Q: The target is the chagasin family peptidase inhibitor I42 from Actinomycetes: MKTSKFGAVRLAAAPVLTAATAAATAQATASAATQVVLTNLDGGRTVVAAAGGDVEVRLTAYREQGLNWSWSIPQASTPEVLKRTAGTAEPSGGARAVFHVQHPGTGKITATRHCRPNPGKACLDVVAPWKVTVDVK

The starting binder is a nanobody: QVQLQESGGGLVQPGGSLRLSCAASGSTFSLLEVGWYRQPPGKQREWVATIFRNGDTLYADSVKGRFAISRDNAKNTVYLQMNDLKPEDTAVYYCNANRGIGSSWGQGTQVTVSS

In silico complex, binder last:
Amino acid sequence: MKTSKFGAVRLAAAPVLTAATAAATAQATASAATQVVLTNLDGGRTVVAAAGGDVEVRLTAYREQGLNWSWSIPQASTPEVLKRTAGTAEPSGGARAVFHVQHPGTGKITATRHCRPNPGKACLDVVAPWKVTVDVK
Amino acid sequence: QVQLQESGGGLVQPGGSLRLSCAASGSTFSLLEVGWYRQPPGKQREWVATIFRNGDTLYADSVKGRFAISRDNAKNTVYLQMNDLKPEDTAVYYCNANRGIGSSWGQGTQVTVSS
């Protein structure tokens, strides 16, 4: 604290630093809210989650042989078990969602991927499903 | 890389049944999601059914209650049991294996439903 030699500068921000400590506690709580993360490769899995936690789904758009594959925003079919609290389609064609784990039971998260035709390339006119089962204890 | 081979197609009368097989080789079968697709004459290929690696299934509305997809991991094979077949089920049937980041296709098997 060699700059404290000017003595006139009062950094009475100590109470504000205490509030920043409380914000750090909130950040730790927010980190706990994303304990289960699912991606493209988790399709067909059954995963375990605890009530009070969160499940985040991160689906990445991809190219296959010049064809673009985009994702729908993930949905839950059992809102009593899993409630979607956030959902976004990304500009790249990916999708993200967050589900709050509410009660014990079996939840299901589904999404679909859609291929868009490009000039000179064949593309399926139908979606391909993605699904994960969440066993809540 | 996975290789797929369909079999079991043929000619059948309306109301009849067929069982299609999709034999997989060259990859870890238990990690694959396998779907059946069909291409009717003059139309684009359309999704029929999917079986996930945990055994869960999904069906297109047009085939629910008539078709059943199943898997035998010991034989690296997926089956499509098709019951109560209708003329509109006439198509080349393809299996597709993927893990959500890419896919492989079989060469197809013809199913014809005609009196």

Where do they meet?

A: Every structure and binding effect here is computed; none is measured. Numbering is sequential along each chain, with no antibody scheme. The binder's CDR2 lies against target L41 to T46 and P129 to T133, CDR3 reaches target N40, L41, E64 and R113, and the framework rests on the target loop around L124 and V126. Each step edits the template, the best design so far.

Q: Do N54L and R99I hurt or help binding?

A: They hurt badly in the prediction, leaving no reliable complex. Binder N54 hydrogen-bonds to target T46 and the G44 backbone, which a leucine side chain cannot do. Binder R99 only grazes the target, so N54L is the likelier cause.

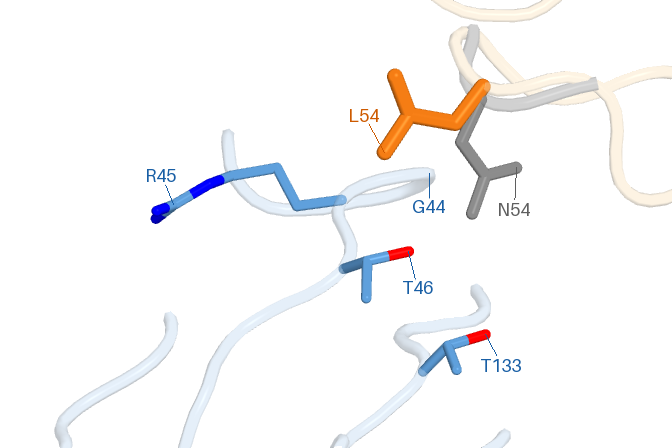
N54L overlaid on the template's pose near target G44 and T46, with the old side chain gray, the new orange and target residues blue. Throughout, dashed lines are the polar contacts of just the one model drawn; the text follows the consensus of the predictions, so the two can differ.

Q: Would F52V with D56T leave binding unaffected?

A: No, predicted binding drops sharply, with no dependable placement. Binder F52 lies against target G44 and P129 to K131, while D56 forms a salt bridge with target K131. Valine probably underfills that space, and threonine lacks the charge.

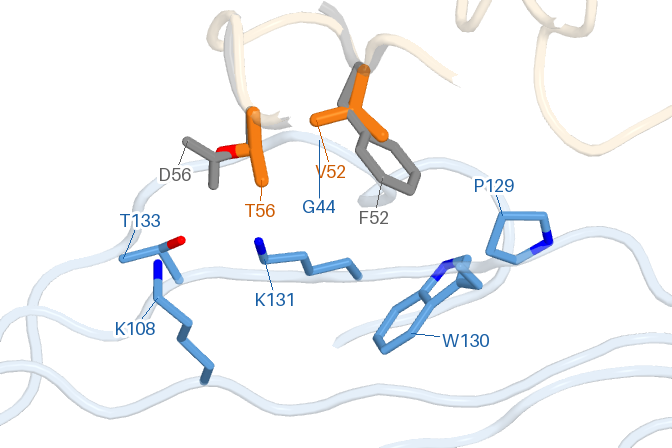
F52V and D56T overlaid on the template's pose near target P129 and K131.

Q: Do F52W and N54D give better affinity than the template has?

A: Yes, better predicted affinity, and both carry forward. W52 covers the same target residues with a larger ring. D54 trades hydrogen bonds to target G44 and T46 for a salt bridge with K131, while binder D56 loses its bond to target T133. Either edit could supply the gain.

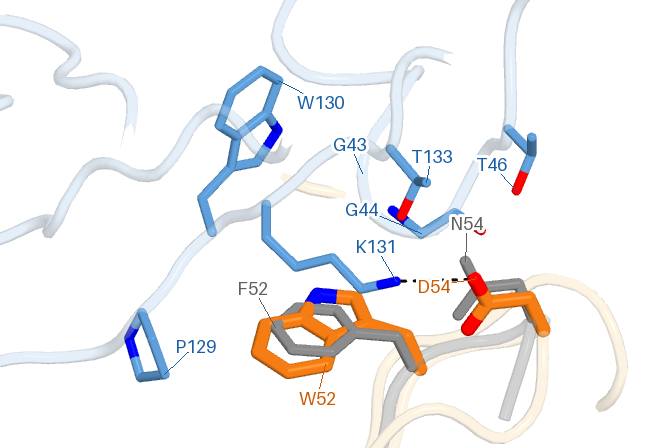
F52W and N54D beside target G44, W130 and K131.

Q: With L58Y and G102S, is the binder stronger or weaker?

A: Much weaker, as modelled, with no trustworthy pose. Binder L58 rests on target P129, and G102 skims target Y62 and E64. Tyrosine's hydroxyl may fit poorly, or serine may restrict CDR3; the contacts don't settle it.

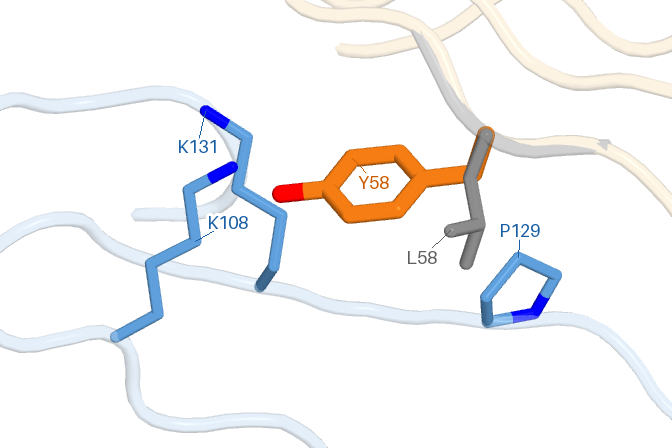
L58Y overlaid on the template's pose near target K108, P129 and K131.

Q: Should I prioritize E33Y with S103H?

A: No, computed binding falls steeply and the placement becomes uncertain. In the template, CDR1's E33 pairs with target R113, and CDR3's S103 hydrogen-bonds to target E64. Bulky rings may crowd these polar contacts.

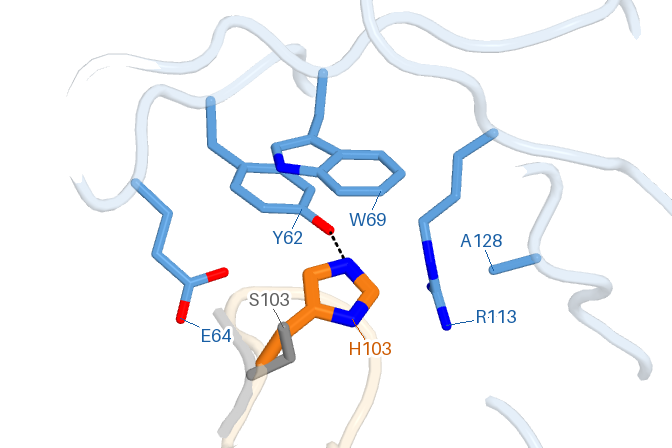
S103H beside target Y62, E64 and R113.

Q: Is the R53Q, S103L variant likely to gain or lose affinity?

A: It is predicted to lose affinity. The shorter Q53 keeps arginine's hydrogen bond to the target's G43 backbone but no longer reaches L41 or R45. Binder L103 gives up the bonds to target E64. Both losses plausibly contribute.

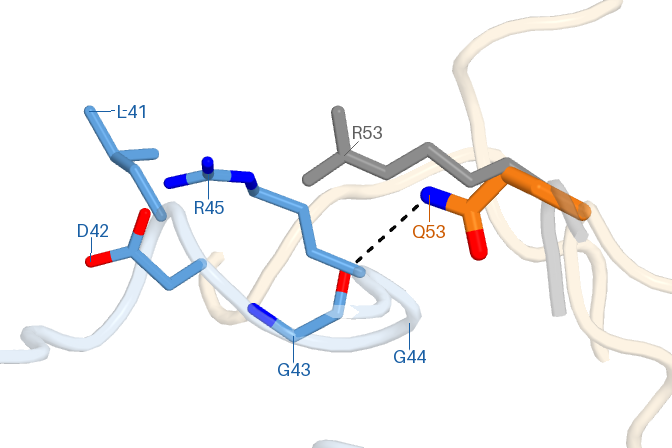
R53Q beside target L41, G43 and R45.

Q: Do R53L and D54N hurt or help?

A: They hurt predicted binding. Leucine cannot replace arginine's hydrogen bonds to the target's L41 and G43 backbone, and makes no lasting contact. Binder N54 regains bonds to target G44 and T46 but forfeits the K131 salt bridge.

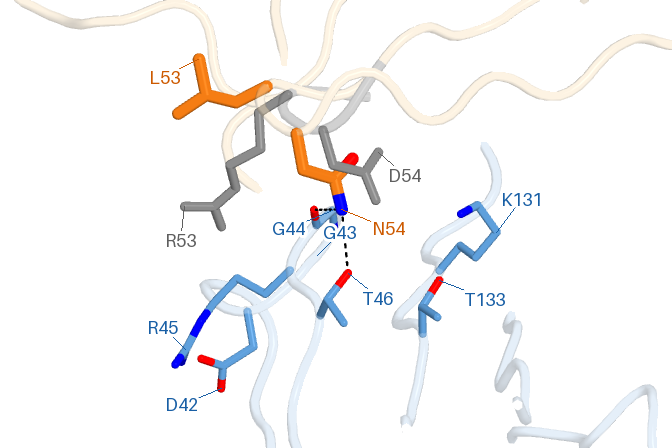
R53L and D54N beside target G43, T46 and K131.

Q: Would binding stay the same with E33N and L58F?

A: No, predicted binding rises greatly, and both join the template. N33 exchanges the salt bridge with target R113 for a hydrogen bond to the G43 backbone. F58 extends leucine's contact with target P129 to T110 and K131, suggesting that a flat ring suits this surface. Framework W47 also gains target V126 and V127. Neither edit can be credited alone.

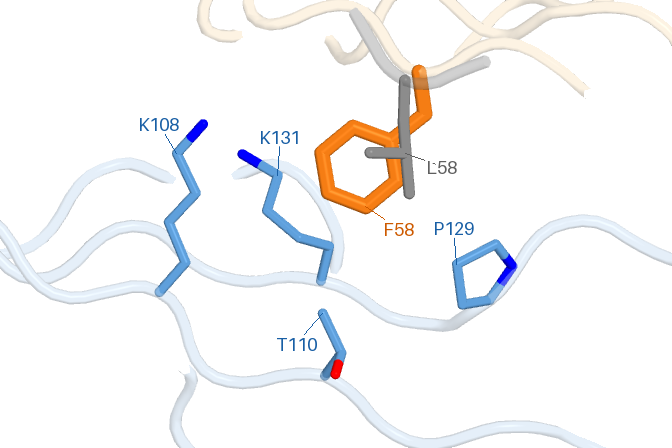
L58F beside target T110, P129 and K131.

Q: Would W52A with F58E make a stronger or weaker binder?

A: Weaker, by prediction. A52 keeps target G44 but loses P129 and K131. E58 forms a salt bridge with target K131 while losing T110 and P129, and binder D54 loses its own bridge to that lysine. The new charge apparently cannot replace two rings.

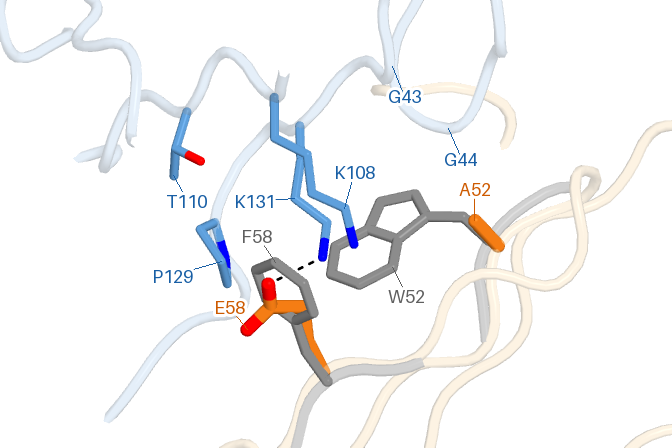
W52A and F58E beside target G44, P129 and K131.

Q: Does N33F with G100R deserve priority?

A: No, expected binding falls heavily, and no convincing complex forms. Phenylalanine cannot make N33's side-chain bond to target G43. Binder G100 bonds through its backbone to target R113, so arginine there may bring both crowding and repulsion.

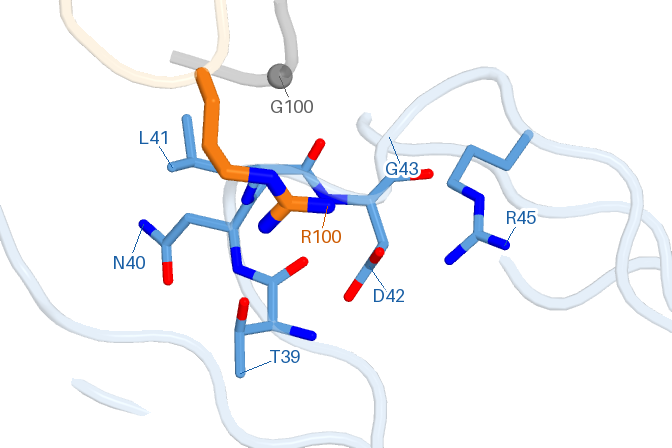
G100R overlaid on the template's pose near target N40, L41 and D42.

Q: Are D56S and I101L likely to gain or lose affinity?

A: A large loss is predicted, with the pose unresolved. Serine removes the charge that pairs binder D56 with target K108 and K131. Binder I101 nestles against target N40, L41 and Y62, where leucine's different branching may fit less well.

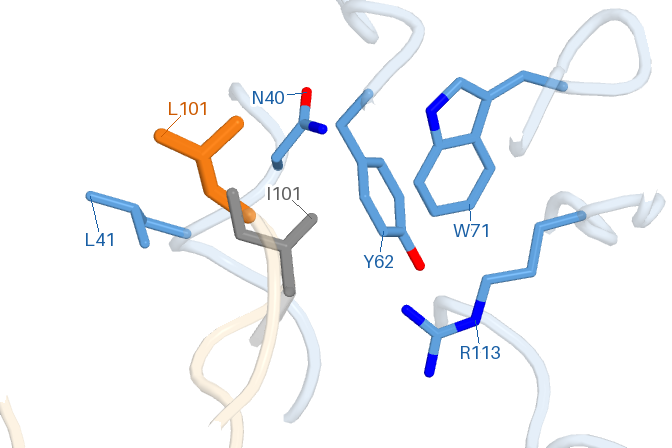
I101L beside target N40, L41 and Y62.

Q: Do L31G and V34F hurt or help?

A: They help predicted binding, and both enter the template. Neither CDR1 position holds a contact with the target before or after, so contacts don't explain the gain. An effect on the binder's own shape is possible.

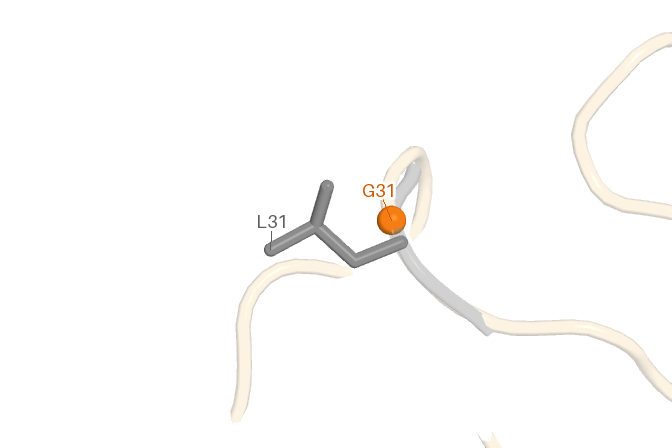
L31G, with no target residue near enough to draw.

Q: Would I101Y with G102S leave binding unaffected?

A: No, modelled binding drops. Y101 touches target N40, L41 and Y62 as isoleucine does, but S102 loses glycine's backbone hydrogen bond to target E64. Glycine may allow a turn that serine resists, though tyrosine could share the blame.

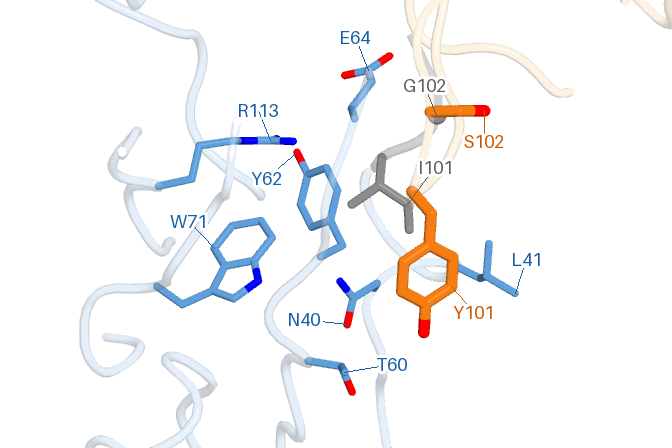
I101Y and G102S beside target L41, Y62 and E64.

Q: Do N33T and R99H improve on the template's affinity?

A: No, predicted affinity is far poorer. T33 loses the bond to target G43, perhaps because threonine is shorter, while H99, like arginine, only brushes the target. Elsewhere, binder W47 loses target P129 and binder D54 loses target T46, suggesting a wider shift.

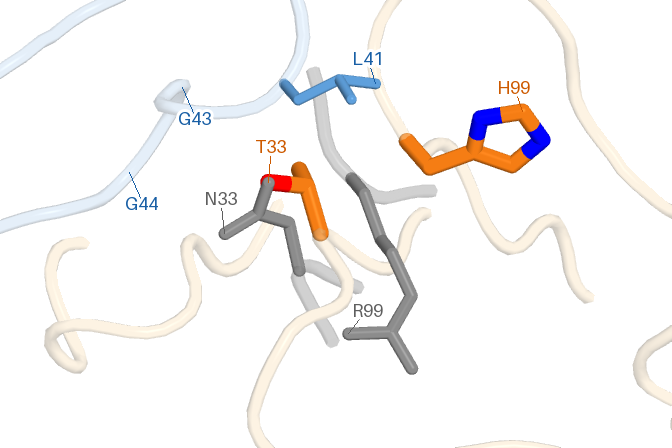
N33T and R99H beside target L41, G43 and G44.

Q: Is the binder stronger or weaker with D54H and I101L?

A: Far weaker in the prediction, with no secure placement. The template's D54 hydrogen-bonds to target G44, T46 and T133 and pairs with K131; histidine is bulkier and lacks the negative charge. I101L may disturb packing against target L41 and Y62, and since it features in an earlier large loss, D54H cannot take sole blame.

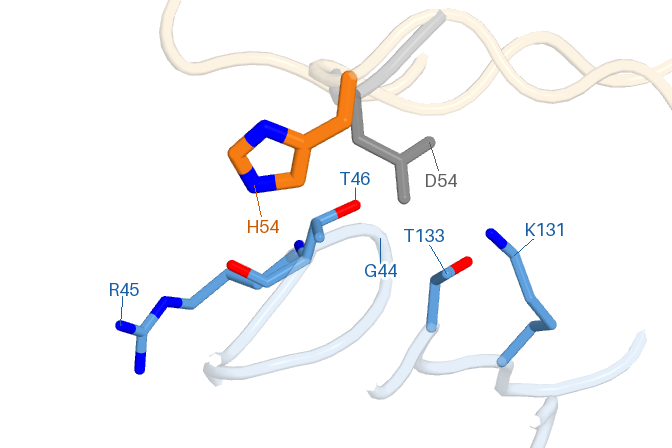
D54H overlaid on the template's pose near target T46, K131 and T133.

Q: Should I prioritize R53G with S103V?

A: No, computed binding plunges and no clear pose emerges. Glycine removes the side chain that bonds to the target's L41 and G43 backbone. Binder S103 bonds to target E64 through its backbone, which branched valine might displace.

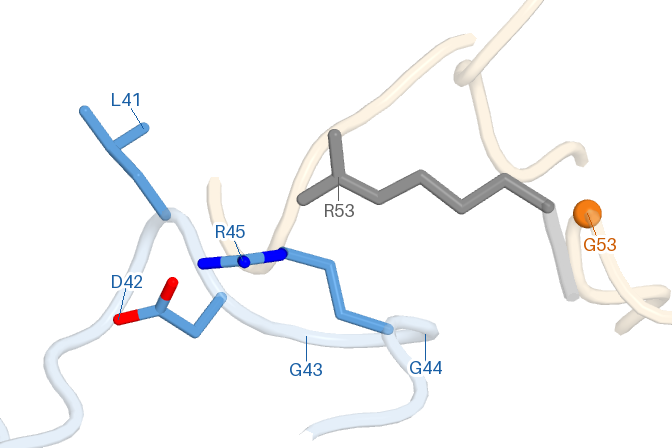
R53G beside target L41, G43 and R45.

Q: Would W52F with D54N gain or lose affinity?

A: It is expected to lose a great deal. F52 touches the same target residues with a smaller ring. N54 keeps target G44 and T46 but loses T133 and the K131 salt bridge. Binder D56 and F58 also lose target K108 and T110, respectively. This reversal supports tryptophan and aspartate as a pair.

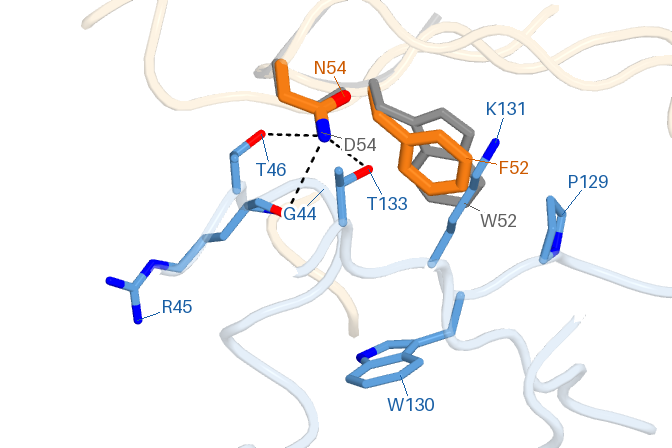
W52F and D54N beside target T46, W130 and K131.

Q: Do R53Y and S103D hurt or help?

A: They hurt predicted binding severely, leaving the pose in doubt. Tyrosine probably cannot reproduce arginine's bonds to the target's L41 and G43 backbone, and aspartate puts a negative charge where serine bonds to the acidic target E64.

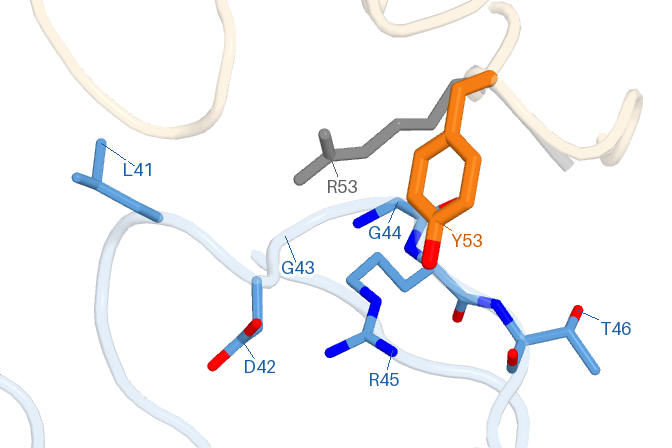
R53Y overlaid on the template's pose near target L41, G43 and R45.

Q: Which design is best overall?

A: The one carrying L31G, E33N, V34F, F52W, N54D and L58F, predicted to bind far better than the start, with a confidently modelled interface: QVQLQESGGGLVQPGGSLRLSCAASGSTFSGLNFGWYRQPPGKQREWVATIWRDGDTFYADSVKGRFAISRDNAKNTVYLQMNDLKPEDTAVYYCNANRGIGSSWGQGTQVTVSS

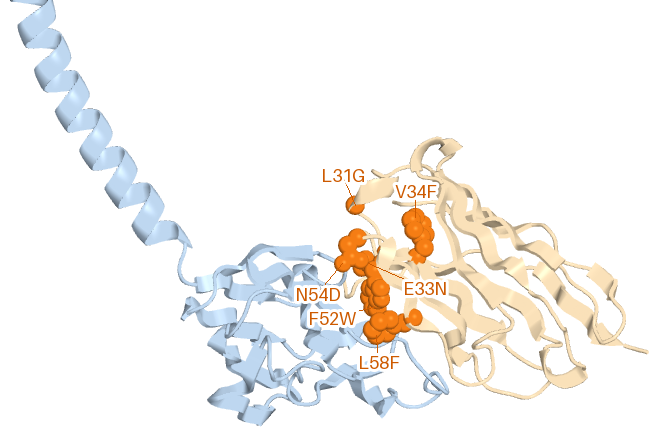
The whole final complex, with the target pale blue, the binder pale orange and side chains that differ from the start as orange spheres.

Q: What does this target want from a binder?

A: The predictions favor a CDR2 combining rings and acids: W52 and F58 over target P129 and K131, D54 paired with target K131, and D56 with target K108 and K131. The target's exposed backbone at L41 and G43 suits hydrogen-bond donors, here binder R53 and N33.

In CDR3, they favor I101 against target L41 and Y62, flanked by small G100, G102 and S103, whose backbones bond to target R113 and E64. Framework R45, W47 and W105 hold the target's L124 to P129 loop, and binder G31 with F34 seems to help indirectly.

They disfavor shrinking the rings, neutralizing the acids, replacing R53 or enlarging those small CDR3 residues. Because the edits come in pairs, each single-position preference remains an inference.